Scientist: The target is S-protein homolog 24-like, from Cornus florida, with this sequence: MVESDTITQLQVSVINNLGDNTSLTGHCRSPDRDIGIQTVEFGAGFGWNVDVVVRKSEAYYCELSSGKLHGHFGLFETARDYGRCGGGGGGGGGGGCVWRVDWDGLYLYVKKSDDYVLQFRWP

The starting minibinder is: SLRAVMREVARALRSGQRGLSEEERKAVRKVYLRSVADNGIGPLNLEISREEYLAKNRAGFEQAKSDPVAERVFGQVLELAERRLAELAQ

This is the structural model for those sequences.
């Protein structure tokens, strides 16, 4: 009997791009997995790997804060993100889902756009 | 441990920029953000093998060759990563 087959493993990364003397705190979780509280300085990031499995969906929600900025964001969902983060590419050469956290919001690197694209504004 | 090496390398990336101008730091950051987008290099607490981590650092250095300041900074970072990982294997 073949159980679940992992199609690929995608990295999800969250990069502090807020500027000098900033600290970004993130707490990312799925129903089954808690990444733990991470704090990174400007220019650094934290991340985790997601196993994308046939017929399974994953969803990670992250609470992010830095100073007065605070928000709750869905930073990975299989249906939304698998393709746009490069999970379907035969080459497998992408960095996965890469989030750049700026003062005006959260940008995701979108493979088709070949650029970071604004996805969420801070509330 | 590998995670301890990764943290040391991340600190070295930050400290290697301390003497740089604002424009030079911006150039390094641009290369870094592009490298993470292309190769996945950089996040501190990622579950990753030693071989994969080193491969990502090498890929980042190759991309850094597009900018002389970034090349210098990422070259120093790669050299540290290679040395520490070799020590860890002993």
């Amino acid at each position: 009997m073949v159980e679940s087959d992992t199609i690929t493993q995608l990295q999800v990364s969250v990069i502090n791009n807020l500027g000098d003397n900033t600290s970004l705190t993130g707490h990312c979780r799925s129903p089954d997995r808690d990444i733990g509280i991470q704090t990174v300085e400007f220019g650094a990031g934290f991340g985790w790997n997601v196993d994308v499995v046939v017929r399974k969906s994953e969803a990670y929600y992250c609470e992010l804060s830095s100073g007065k900025l605070h928000g709750h964001f869905g930073l990975f969902e299989t249906a939304r993100d698998y393709g746009r983060c490069g999970g379907g590419g035969g080459g497998g050469g992408g960095g996965g889902c890469v989030w750049r956290v700026d003062w005006d919001g959260l940008y995701l690197y979108v493979k088709k756009s070949d650029d970071y694209v604004l996805q969420f504004r801070w509330p | 441990s590998l995670r301890a090496v990764m943290r040391e390398v991340a600190r070295a990336l930050r400290s290697g920029q301390r003497g740089l101008s604002e424009e030079e730091r911006k150039a390094v950051r641009k290369v870094y953000l592009r490298s993470v987008a292309d190769n996945g290099i950089g996040p501190l607490n990622l579950e990753i093998s030693r071989e994969e981590y080193l491969a990502k650092n090498r890929a980042g250095f190759e991309q850094a060759k597009s900018d002389p300041v970034a090349e210098r900074v990422f070259g120093q970072v790669l050299e540290l990563a290679e040395r520490r990982l070799a020590e860890l294997a002993q």

Colleague: Every structure and outcome here is a computed prediction, with no binding measurements behind it.

Scientist: What does the binder mutation L44E do?

Colleague: L44 sits in a binder loop, where its backbone hydrogen-bonds to the backbone of target G45. With glutamate there, the variant is far less likely to bind, by the model, and has no reliable placement on the target. Glutamate could make the same backbone bond, so that contact doesn't explain the loss. The starting design remains our template, the best design so far.

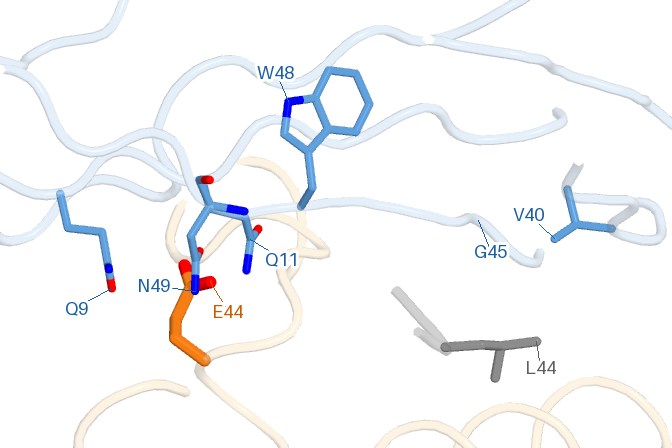
L44E laid onto the earlier design's pose near target Q11, V40, G45 and W48, with the old side chain gray, the new one orange and target residues blue. Dashes in these pictures mark polar contacts in a single prediction; the text goes by what most predictions agree on, which may be fewer bonds.

Scientist: How about R29H with L33E?

Colleague: Both are in the binder's second helix. R29 hydrogen-bonds to target N17 and rests against F42. L33 lies against target I15, R100 and Y116, and its backbone hydrogen-bonds to Y116. Predicted affinity is much lower for the pair. H29 finds no lasting partner, and E33 touches only Y116. Binder D38 gains a salt bridge to target K111, but binder A37 loses its backbone bond to target G95. A charge probably suits the greasy surface around I15 poorly, though either mutation could be responsible.

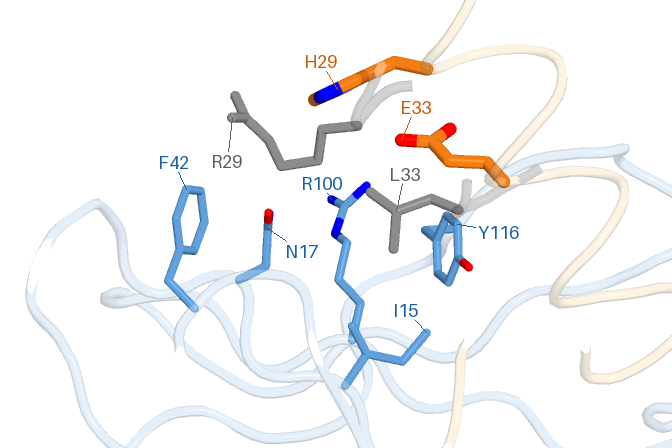
L33E and R29H with target I15, N17, F42, R100 and Y116.

Scientist: And Y32R together with E47F?

Colleague: Binder Y32, in the second helix, leans on target I15, while E47, in the loop, only grazes target N49. This variant is expected to be a weaker binder. R32 trades the I15 contact for a hydrogen bond to the backbone of target G43, and F47 settles against target R33 and W48. Those new contacts look reasonable, so they offer no clear explanation, and the two mutations' effects can't be separated.

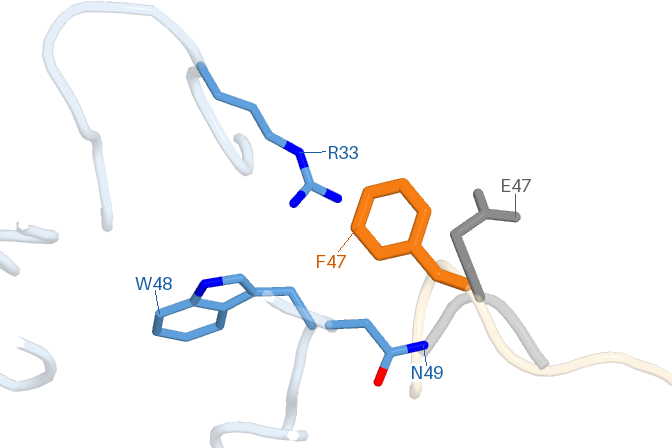
E47F with target R33, W48 and N49.

Scientist: What happens with L33I alone?

Colleague: That alters the binder leucine lying against target I15, R100 and Y116. It is predicted to weaken binding sharply, and the model can't settle on a bound arrangement. Isoleucine is just as hydrophobic and the same size, but it branches closer to the backbone and is somewhat less at home in a helix. I infer that shape matters here as well as greasiness.

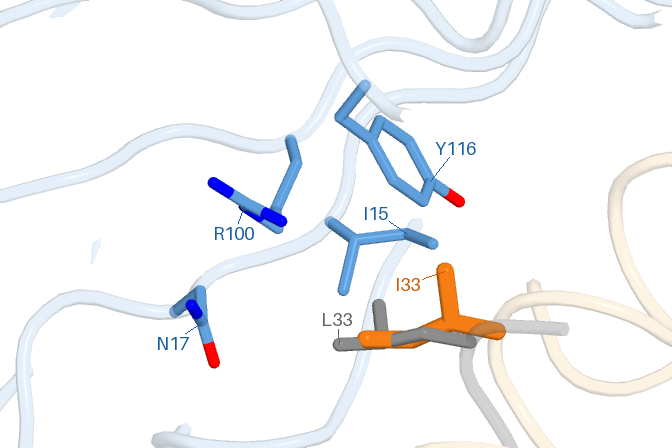
L33I with target I15, N17, R100 and Y116.

Scientist: What about Y32T combined with L44Y?

Colleague: These replace the binder tyrosine touching target I15 and the leucine whose backbone pairs with target G45. Predicted affinity is about the same, so the template stays. T32 has no consistent contact, and the backbone of Y44 pairs with target G47 instead. Neither original side chain seems essential, although one mutation could be offsetting the other.

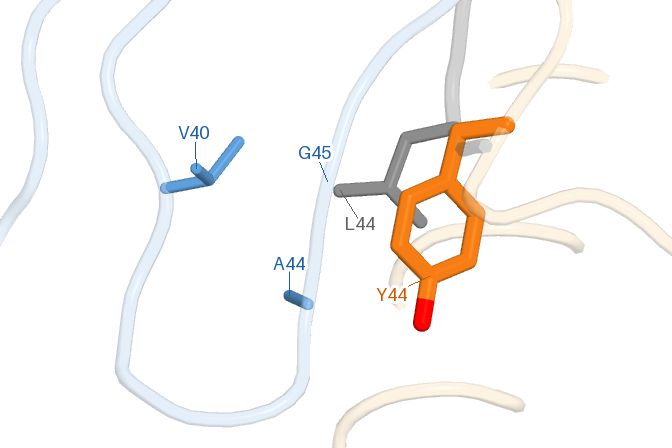
L44Y with target V40, A44 and G45.

Scientist: How does A37Y fare with P43W?

Colleague: Binder A37, in the second helix, nestles against target Y109 and shares a backbone hydrogen bond with G95. Binder P43, in the loop, contacts target F46. By the model, this variant is much less likely to bind, and no dependable complex emerges. Both replacements put large rings where compact residues approach the target, so crowding is plausible. Losing proline may also loosen the loop.

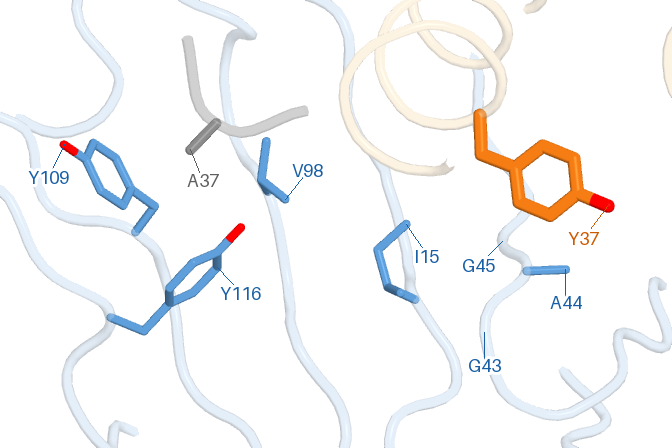
A37Y laid onto the earlier design's pose, with target I15, V98, Y109 and Y116 among the residues drawn.

Scientist: And V36H with G42E?

Colleague: V36, on the binder's second helix, makes hydrophobic contact with target I15 and V98. G42, in the binder loop, has no regular partner. Together the mutations are predicted to weaken binding greatly, leaving the binder's position uncertain. Histidine may be too large and polar for valine's spot, or glutamate may restrict a loop that relies on glycine's flexibility. This variant can't distinguish the two.

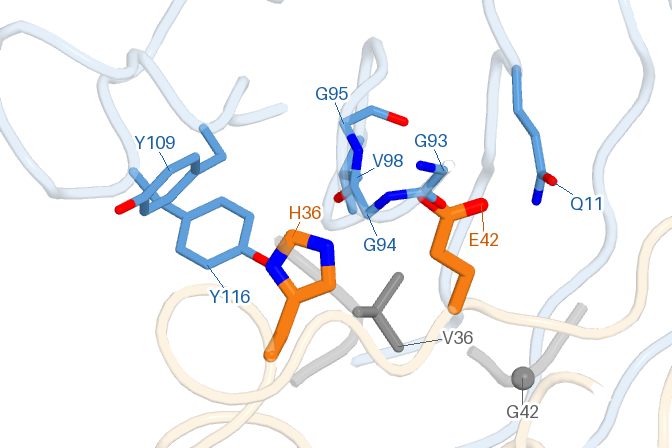
V36H and G42E with target residues including Q11, G95, V98, Y109 and Y116.

Scientist: What does G40A do?

Colleague: G40 is in the binder loop, and its backbone hydrogen-bonds to target Q11. The alanine variant is expected to be a far weaker binder. The Q11 bond disappears, as does the backbone bond between binder A37 and target G95. Glycine can adopt backbone angles that other residues resist, so even one added methyl group may reshape this turn.

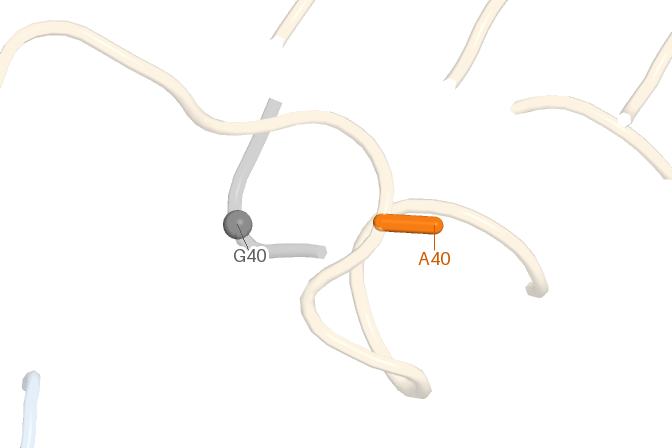
G40A with the old binder laid onto the new pose, where no target residue is close enough to be drawn.

Scientist: What about G16A with L33F?

Colleague: G16, in the binder's first helix, makes no sustained contact with the target, while L33 meets target I15, R100 and Y116. Predicted affinity is higher, and this variant becomes the template, carrying both mutations forward. F33 keeps leucine's contacts, including the backbone bond to Y116, and also reaches target N17. Binder P43 gains target Q11 and G47, and binder D38 pairs its backbone with target G94, though binder Y32 largely lets go of I15. The flat ring probably covers this patch more fully. A16 stays out of the interface but could steady its helix, so the credit belongs to the pair.

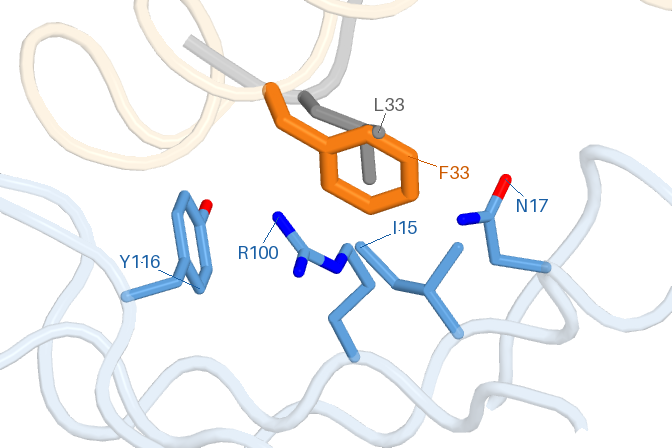
L33F with target I15, N17, R100 and Y116.

Scientist: What does Y32E do on this template?

Colleague: Binder Y32 now only brushes target I15 and G43. With glutamate, the design is much less likely to bind, by the model. The binder shifts, and E32 just skims G43. Binder E47 gains a salt bridge to target R33, but the new contacts of binder D38 and P43 are lost. Threonine seemed tolerable here alongside L44Y, so the negative charge may matter more than the missing ring.

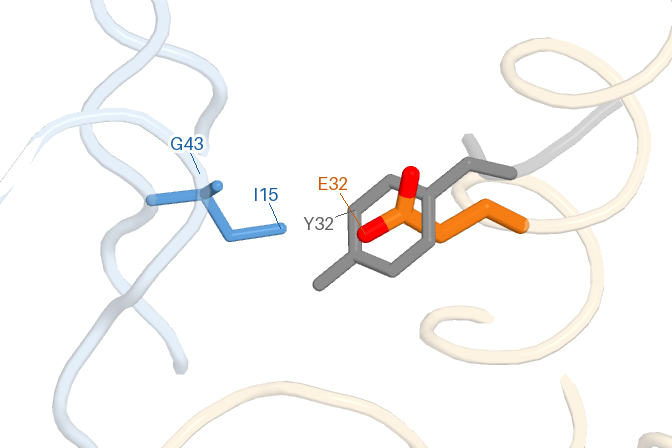
Y32E with target I15 and G43.

Scientist: And F33S?

Colleague: The binder's phenylalanine spans target I15, N17, R100 and Y116. Serine is predicted to weaken binding substantially. It touches only Y116, without the backbone bond, and the binder moves, taking its P43 away from target Q11 and S13. A small polar side chain presumably leaves the patch uncovered, and the effect reaches as far as the loop.

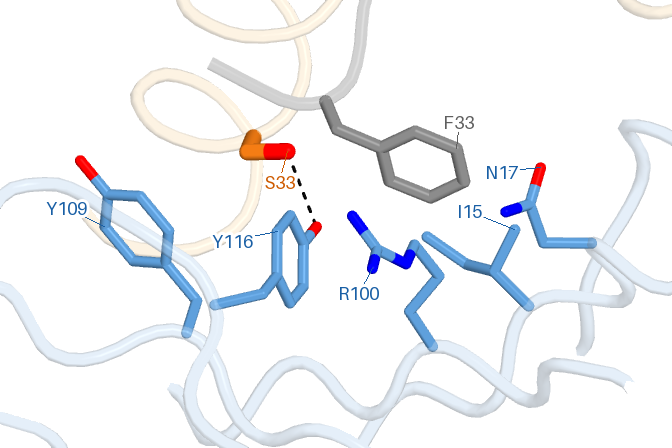
F33S with target I15, N17, R100, Y109 and Y116.

Scientist: Target R100 is positively charged. How does F33E fare beside it?

Colleague: That swaps the same ring, with its contacts to R100 and the surrounding patch, for an acid. Predicted affinity is far lower. E33 retains only a contact with Y116, and no salt bridge to R100 appears. The binder again shifts, and its P43 leaves target Q11, S13 and F46. A nearby arginine doesn't guarantee a place for an acid, and this one seems more useful as a surface for a hydrophobic side chain.

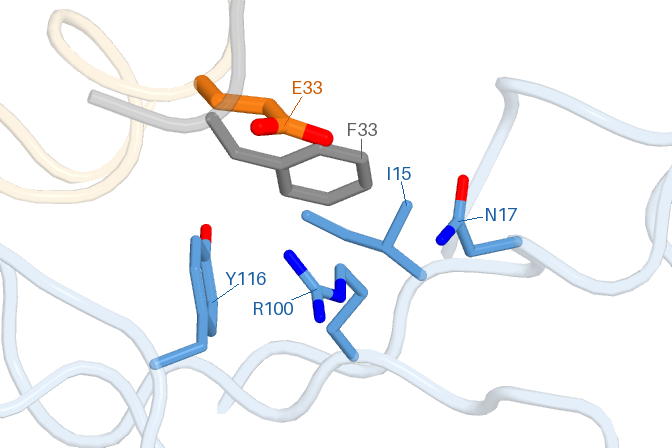
F33E with target I15, N17, R100 and Y116.

Scientist: What about F33R together with L46M?

Colleague: Besides the ring on the I15 patch, this changes binder L46, a loop residue lying against target Q11, G47 and W48. The result is expected to be a much weaker binder, with no trustworthy placement. Arginine would bring positive charge next to target R100, and it fits the poor showing of polar residues at binder position 33. Methionine's share can't be judged separately.

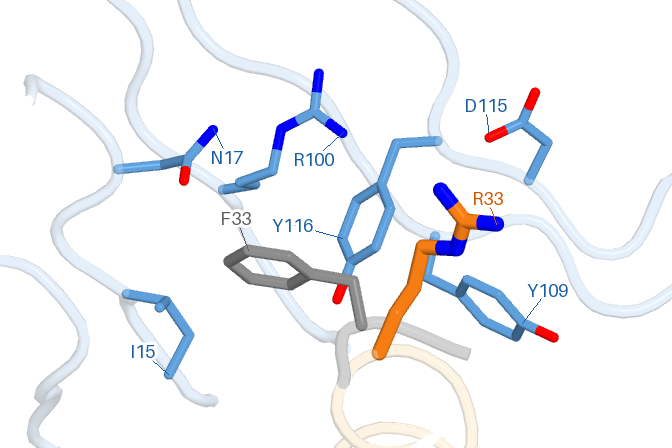
F33R with target I15, N17, R100, Y109, D115 and Y116.

Scientist: What does L44E do on the template carrying A16 and F33?

Colleague: Here binder L44 makes only glancing contact with target A44 and G45. The mutation is predicted to strengthen binding, and it joins the template. E44 rests against target A44 and pairs its backbone with G45. Binder G42 also bonds to the G45 backbone, binder G40 to target Q11, and binder Y32 to the backbone of target G43. The bond from binder D38 to target G94 goes, as does binder P43's contact with Q11.

Scientist: Why does the same mutation behave differently in the starting design?

Colleague: The backgrounds differ only by G16A and L33F, which may seat the binder so that its loop can accommodate glutamate. E44 makes no salt bridge, so the gain seems to come from a better alignment of the loop along the target strand. A mutation's effect can depend on the rest of the design.

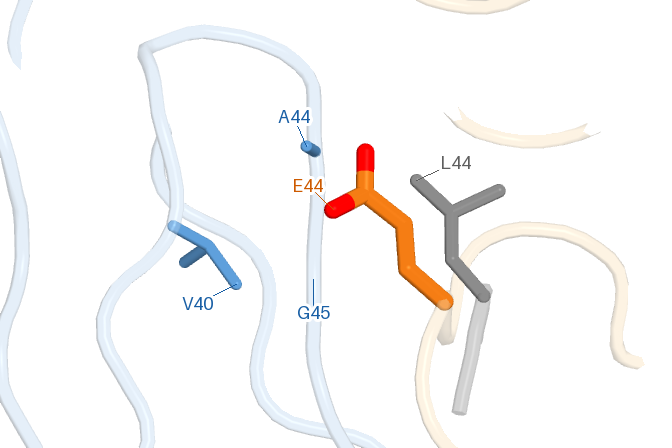
L44E with target V40, A44 and G45.

Scientist: How about R25M with N45A?

Colleague: R25, in the binder's second helix, has no persistent target contact. N45, in the loop, touches target Q38 and F46 and hydrogen-bonds to the backbone of G47. The model makes this variant far less likely to bind. M25 remains unengaged, and A45 hardly reaches G47. Binder G40 and G42 lose their hydrogen bonds, although binder I41 picks up target Q11 and S13. Asparagine probably helps hold the loop in place, but R25M may contribute too.

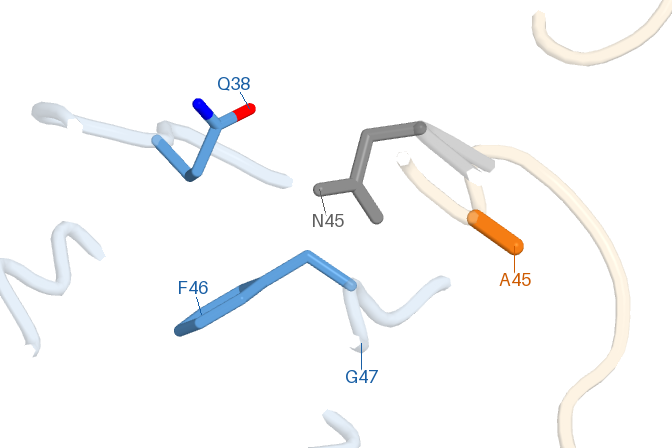
N45A with target Q38, F46 and G47.

Scientist: And F33E combined with E44D?

Colleague: Binder F33 covers the target's I15 patch, and E44 lies against target A44 while pairing with G45. Predicted affinity is much lower, so the template stands. The binder shifts, E33 touches only Y116, and the backbone of D44 pairs with target G47 instead. The backbone bonds from binder A37 to target G95 and from binder G42 to target G45 are lost. F33E alone is already very damaging in the predictions, so this says little about aspartate.

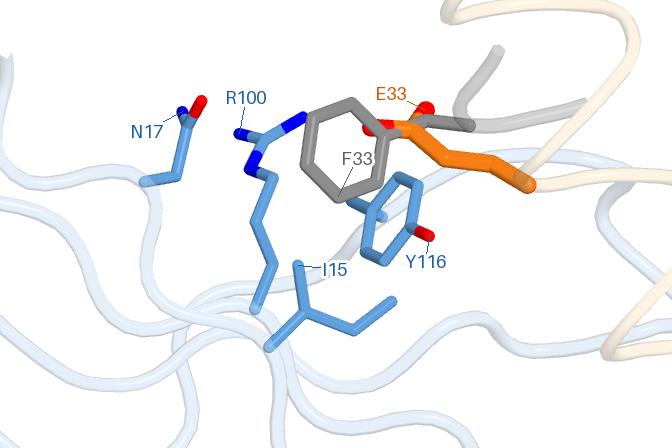
F33E with target I15, N17, R100 and Y116.

Scientist: Which design comes out best overall?

Colleague: The one carrying G16A, L33F and L44E. It is expected to be a much stronger binder than the starting design, and its interface is predicted with confidence. Its sequence is: SLRAVMREVARALRSAQRGLSEEERKAVRKVYFRSVADNGIGPENLEISREEYLAKNRAGFEQAKSDPVAERVFGQVLELAERRLAELAQ

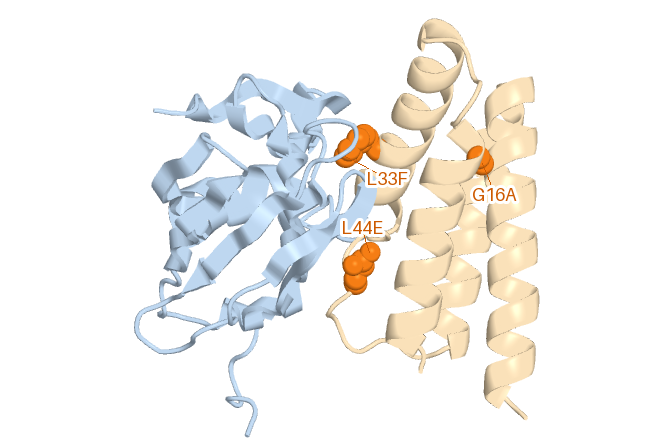
The whole final complex, with the target pale blue, the binder pale orange and the side chains that differ from the start as orange spheres.

Scientist: So what does this target want from a binder?

Colleague: The predictions favor a helix covering the patch around target I15, R100 and Y116, with phenylalanine at binder position 33. Beside it, compact hydrophobic V36 meets target I15 and V98, and small A37 fits against target Y109 and G95. Binder R34 adds a salt bridge to target D114 and binder R14 contacts target F42, though neither is varied here.

They also favor a loop hydrogen-bonded along the target strand at G45 and G47. That means glycine at binder position 40, probably G42, P43, N45 and L46 as well, and glutamate at 44 once A16 and F33 are present. They disfavor polar or charged residues and isoleucine at binder position 33, glutamate at 32, and even alanine at 40. Bulky replacements at 36, 37 and 43 look risky too, although that evidence comes only from paired mutations.